The target was an HPt domain-containing protein from Geodermatophilaceae.

Target sequence: MTAPSESPADTGARRADEYLQLLADGRSEDAEALLTGLTDVRELVFLGAGLTTRARRTGRTLPTAMRAQASARQVLLGQLRDRNRFDLDGLRSWLREAAAEVQTVQRLAEAARQRLGDQASAG

Starting nanobody, numbered sequentially like the target: QLQLVESGGGLVQAGGSMRLSCAASGSTNSSYSGWHRQAPGKQRELVAAILGSLSLYDDSVKGRFTISRDNTKNTVYLQMNSLKVEDTAVYYCARDSITDTTYKLYWGQGTQVTVSS

Every structure and effect on binding described here was computed by prediction, and none was measured.

The first variant changed glycine 52 to tyrosine in CDR2 of the starting nanobody, which served as the template. The glycine only grazed the target's Glu97. The swap was predicted to diminish binding sharply and was dropped. No reliable pose emerged, perhaps because the loop had no room for a ring or needed glycine's flexibility.

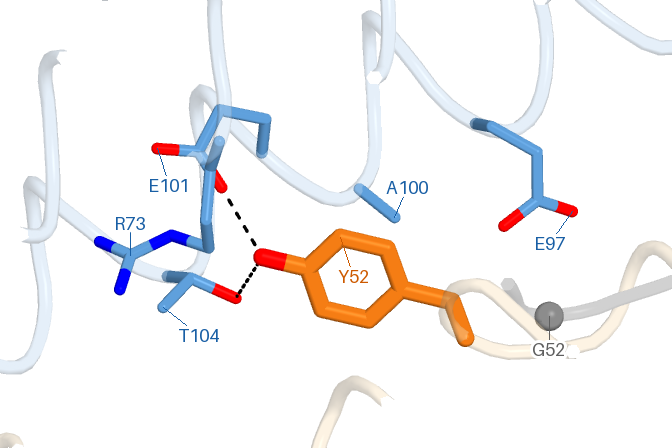
Glycine 52 (gray) to tyrosine (orange), with target residues including Arg73, Glu97 and Glu101 in blue. Only one of the repeated predictions is pictured each time, with dashes for its possible hydrogen bonds; the text goes by what most predictions agree on, which may be fewer bonds.

In CDR3, isoleucine 98 to methionine altered a side chain resting on the target's Thr104. This variant scored far below the template. It could not be placed with confidence, which suggested that isoleucine's compact, branched shape mattered.

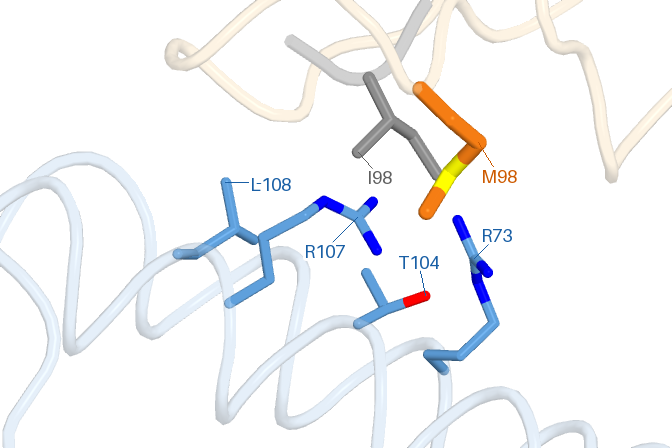
Isoleucine 98 to methionine, overlaid on the template's pose, with target Thr104, Arg107 and Leu108.

Leucine 51 to glutamate changed a CDR2 residue lying against the target's Leu76, Leu77 and Leu80. The result was expected to be a much weaker binder. Its pose was uncertain, and the likely cost was burying a charge among three leucines.

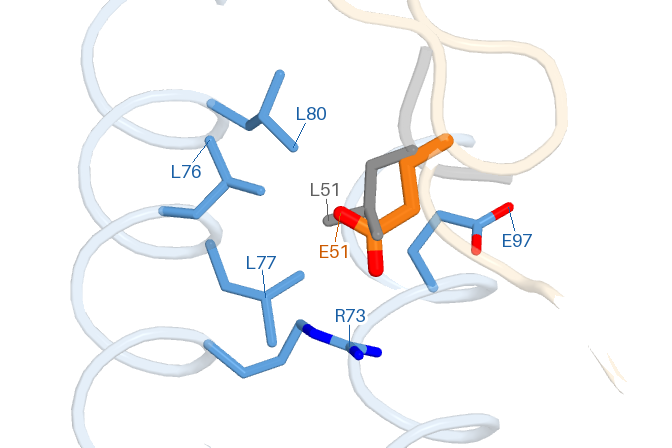
Leucine 51 to glutamate, overlaid on the template's pose, with target Leu76, Leu77 and Leu80.

Tyrosine 103 to methionine replaced a CDR3 ring that touched the target's Met66, Gln69, Ala70, Arg73 and Leu108 and hydrogen-bonded to Glu101. The swap was predicted to boost binding, and this variant became the template. Methionine lost the hydrogen bond but kept the other partners, so a flexible nonpolar chain may have fitted between these helices more comfortably.

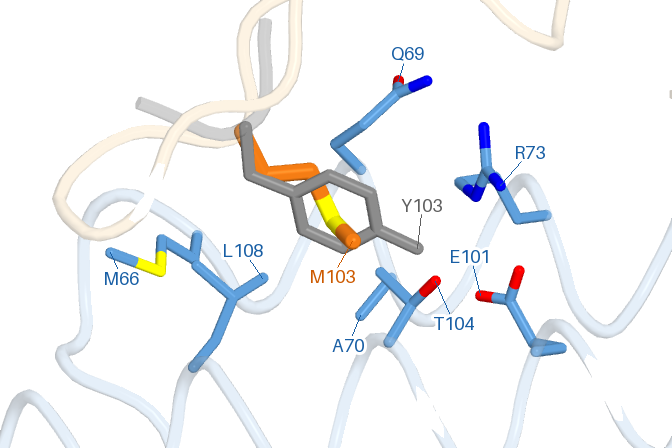
Tyrosine 103 to methionine, with target Met66, Gln69, Arg73, Glu101 and Leu108.

Tyrosine 57 to tryptophan enlarged a CDR2 residue joined to the target's Arg83 by a backbone hydrogen bond. It scored about level with the template and was not kept. Tryptophan only brushed Arg83, implying that the bond contributed little.

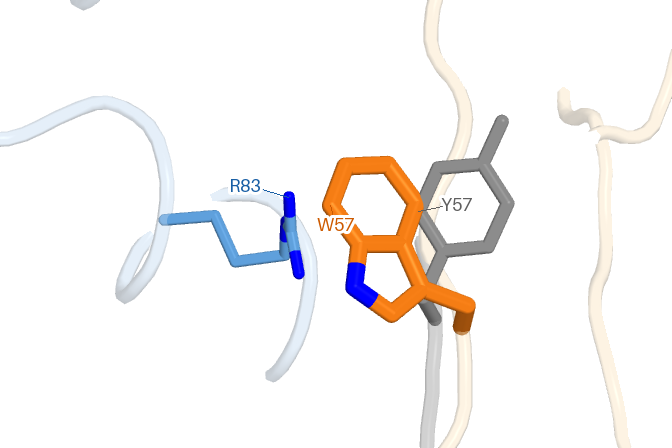
Tyrosine 57 to tryptophan, with target Arg83.

Aspartate 100 to glycine removed a CDR3 side chain in light contact with the target's Leu108, Ala111 and Arg115. The variant scored below the template. Glycine skimmed the target's Arg107, Leu108 and Ala111; losing a negative charge near arginines, or loosening the loop, could account for the drop.

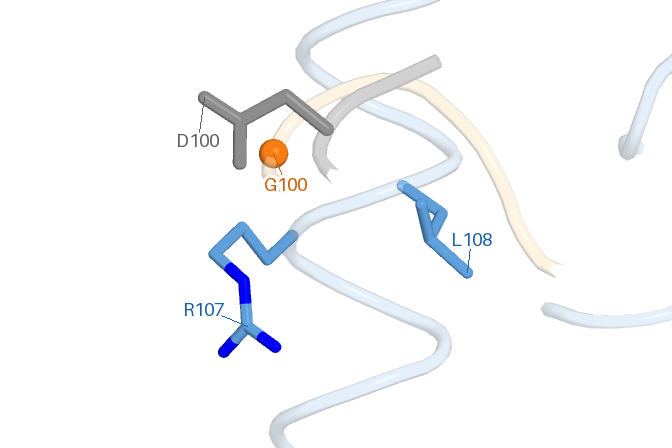
Aspartate 100 to glycine, with target Arg107 and Leu108.

Next door, threonine 99 to leucine changed a residue that scarcely reached the target's Leu108. This was predicted to diminish binding greatly, and no dependable pose was found. So slight an original contact did not explain the loss.

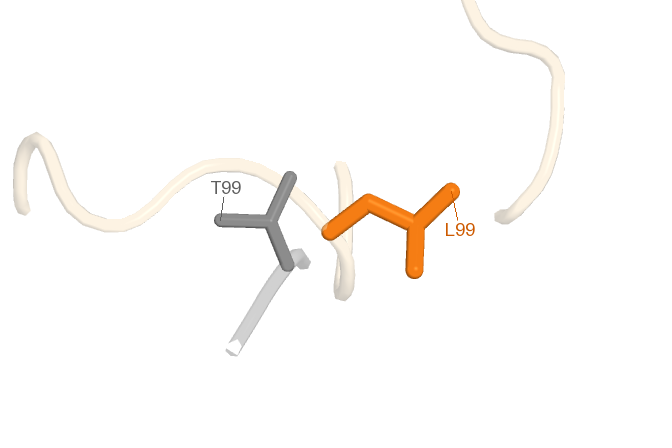
Threonine 99 to leucine, overlaid on the template's pose.

Threonine 101 to isoleucine, also in CDR3, altered a residue leaning on the target's Arg115. The variant was expected to be a far weaker binder. Its placement was unresolved. Both side chains are branched, so threonine's smaller size or its hydroxyl probably mattered.

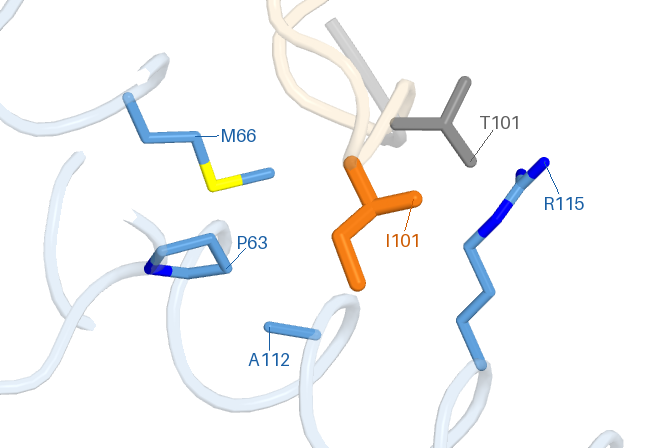
Threonine 101 to isoleucine, with target Pro63, Met66, Ala112 and Arg115.

Leucine 54 to valine shortened a CDR2 side chain nestled against the target's Leu80, Ser93, Trp94 and Glu97. It scored far below the template. With no trustworthy pose, one could only infer that valine fell short of this patch or that its branching strained the loop.

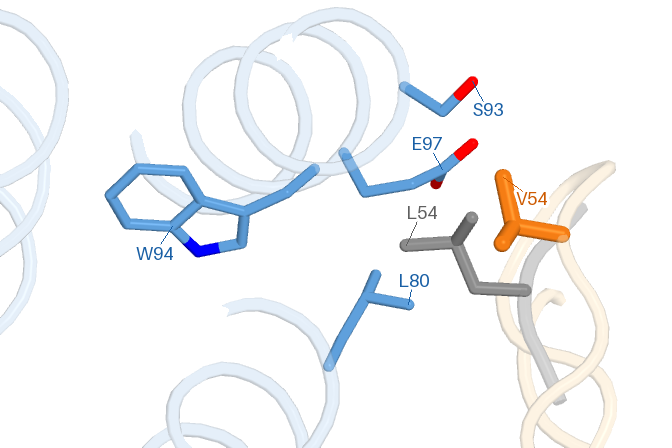
Leucine 54 to valine, with target Leu80, Ser93, Trp94 and Glu97.

Aspartate 96 to tyrosine replaced the CDR3 residue that formed a salt bridge with the target's Arg73. A much weaker binder was expected from this swap. No convincing complex formed, plausibly because a bulky neutral ring could not supply the charge pairing.

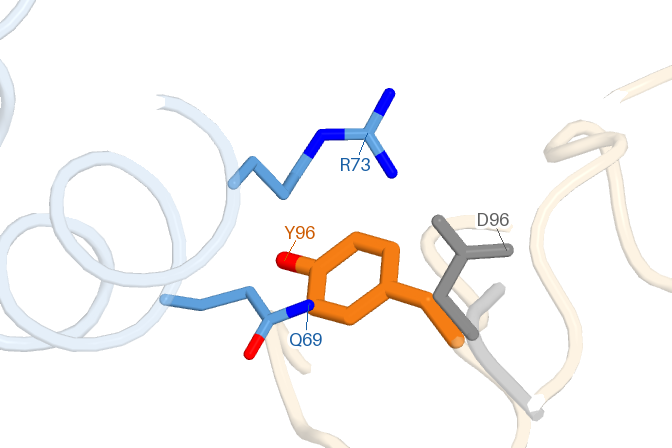
Aspartate 96 to tyrosine, overlaid on the template's pose, with target Gln69 and Arg73.

Isoleucine 98 to tryptophan returned to a residue that, in this template, touched both Thr104 and Leu108 of the target. The swap was predicted to diminish binding severely. As with methionine, the pose was uncertain, suggesting that hydrophobicity could not substitute for isoleucine's shape.

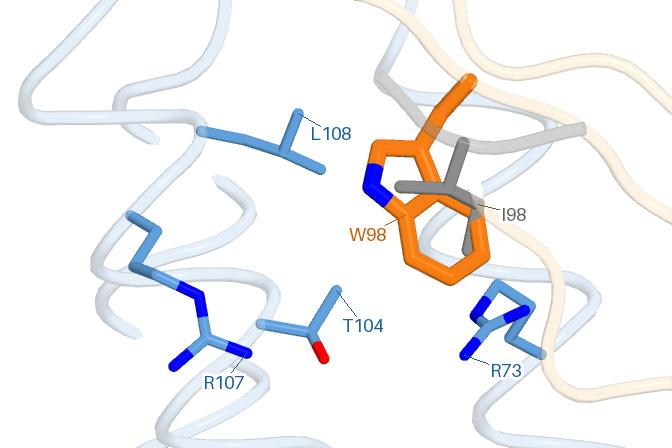
Isoleucine 98 to tryptophan, with target Thr104, Arg107 and Leu108.

One variant combined serine 33 to glycine in CDR1 with serine 53 to arginine in CDR2. Ser33 had no lasting contact with the target, while Ser53 made backbone and side-chain hydrogen bonds to its Glu97. The pair scored above the template and was carried forward. Gly33 still had no steady partner, and Arg53 kept only the backbone bond. Elsewhere, the binder's Asp96 gained a hydrogen bond to target Gln69, and its Asp100 settled against target Ala111. A positive charge near Glu97 or a freer CDR1 might have helped, but neither swap was tested alone.

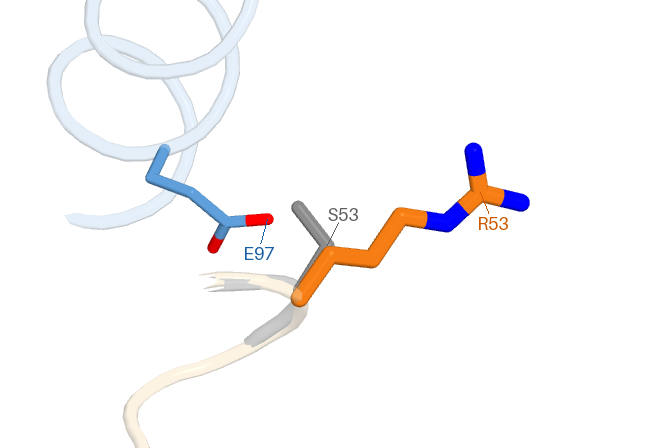
Serine 53 to arginine, with target Glu97.

Tyrosine 32 to methionine exchanged a CDR1 ring lying on the target's Leu76. Predicted binding was essentially unchanged, and the template stayed. Methionine also covered Leu76, so a ring seemed unnecessary, and a salt bridge from the binder's Asp59 to target Arg83 disappeared at no evident net cost.

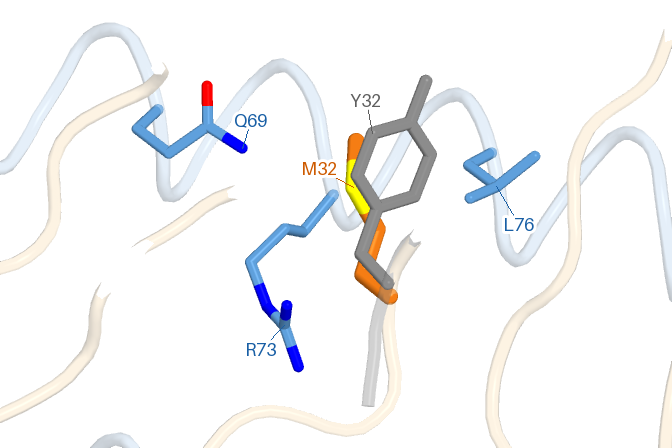
Tyrosine 32 to methionine, with target Gln69, Arg73 and Leu76.

Leucine 56 to glycine in CDR2 came together with aspartate 100 to serine in CDR3. Leu56 lay across the target's Leu76, Gln79 and Leu80; Asp100 now had a salt bridge to the target's Arg107, contact with Ala111 and a backbone hydrogen bond to Arg115. This variant was expected to be a weaker binder. Both new residues made only glancing contacts, and the binder's Tyr57, Asp59 and Lys62 lost their interactions with target Arg83. Lost nonpolar packing, lost charge pairing or both could have been responsible.

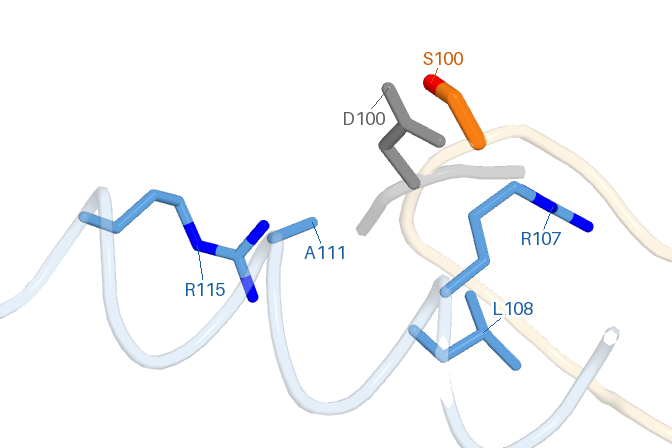
Aspartate 100 to serine, with target Arg107, Leu108, Ala111 and Arg115.

Threonine 101 to glutamine lengthened the residue resting against the target's Arg115. It scored below the template. Glutamine preserved that contact, but the binder's Asp96 lost its hydrogen bond to target Gln69. Taken with isoleucine, this suggested that larger side chains here, polar or not, disturbed CDR3.

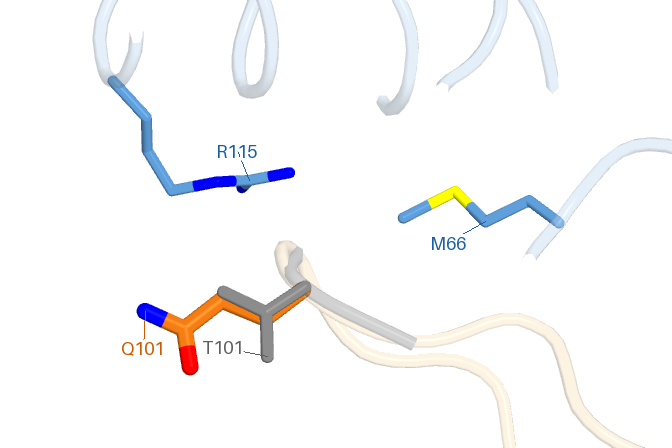
Threonine 101 to glutamine, with target Met66 and Arg115.

Leucine 51 to histidine changed a side chain now seated on the target's Leu76 and Leu80. The swap was predicted to diminish binding markedly. Histidine kept Leu80 and hydrogen-bonded to target Glu97 but left Leu76, while target Gln69 lost its hydrogen bond to the binder's Asp96 and its contact with the binder's Leu105. Like glutamate, a polar ring seemed ill suited to this leucine patch.

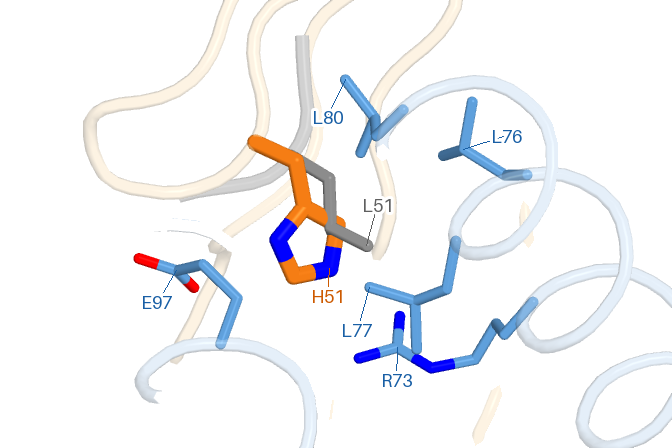
Leucine 51 to histidine, with target Leu76, Leu77, Leu80 and Glu97.

Alanine 49 to asparagine enlarged a CDR2 residue touching the target's Leu76. The variant was expected to be a stronger binder and became the template. Asparagine stayed against Leu76, and the binder's Ser30 gained a hydrogen bond to target Arg73, while its Tyr57 and Asp59 lost their bonds to target Arg83. A small shift in seating may have helped, though the local contact did not explain the gain.

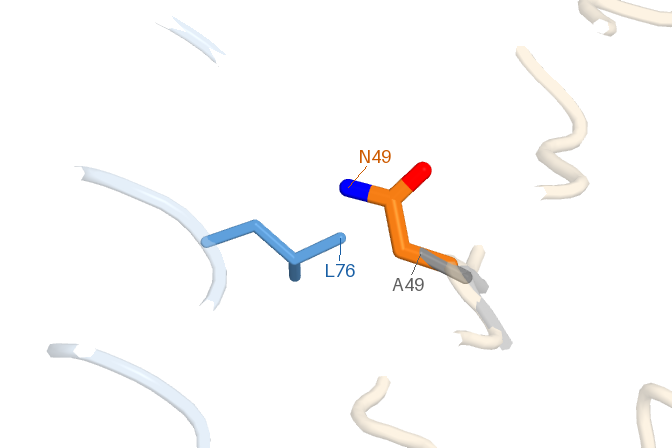
Alanine 49 to asparagine, with target Leu76.

That variant was the best overall, carrying serine 33 to glycine, alanine 49 to asparagine, serine 53 to arginine and tyrosine 103 to methionine. It scored far above the starting design, with a confidently predicted interface.

Final sequence: QLQLVESGGGLVQAGGSMRLSCAASGSTNSSYGGWHRQAPGKQRELVANILGRLSLYDDSVKGRFTISRDNTKNTVYLQMNSLKVEDTAVYYCARDSITDTTMKLYWGQGTQVTVSS

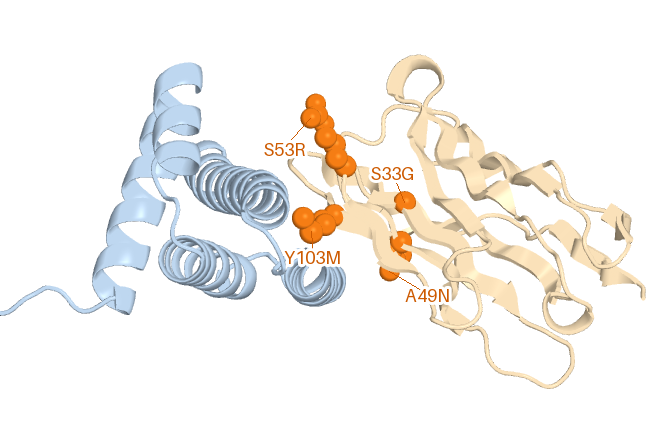
The final complex, with the target pale blue, the binder pale orange and side chains that differ from the start as orange spheres.

The predictions favored a binder that covered two largely nonpolar patches on the target's helices. Around the target's Leu76 and Leu80, that meant leucines at binder positions 51 and 54, and probably 56, flanked by Asn49 and either tyrosine or methionine at 32. Around the target's Leu108, it meant isoleucine at binder position 98 and methionine in preference to tyrosine at 103.

The favored polar arrangement put the binder's Asp96 and Ser30 against target Arg73, kept its Asp100 near target Arg107 and Arg115, and retained threonines at 99 and 101. The binder's Gly33 and Arg53 were supported only as a pair. The predictions argued against polar residues at 51, a bulky ring at 52, 96 or 98, shortening Leu54, enlarging either threonine, and removing the charge at 96 or 100.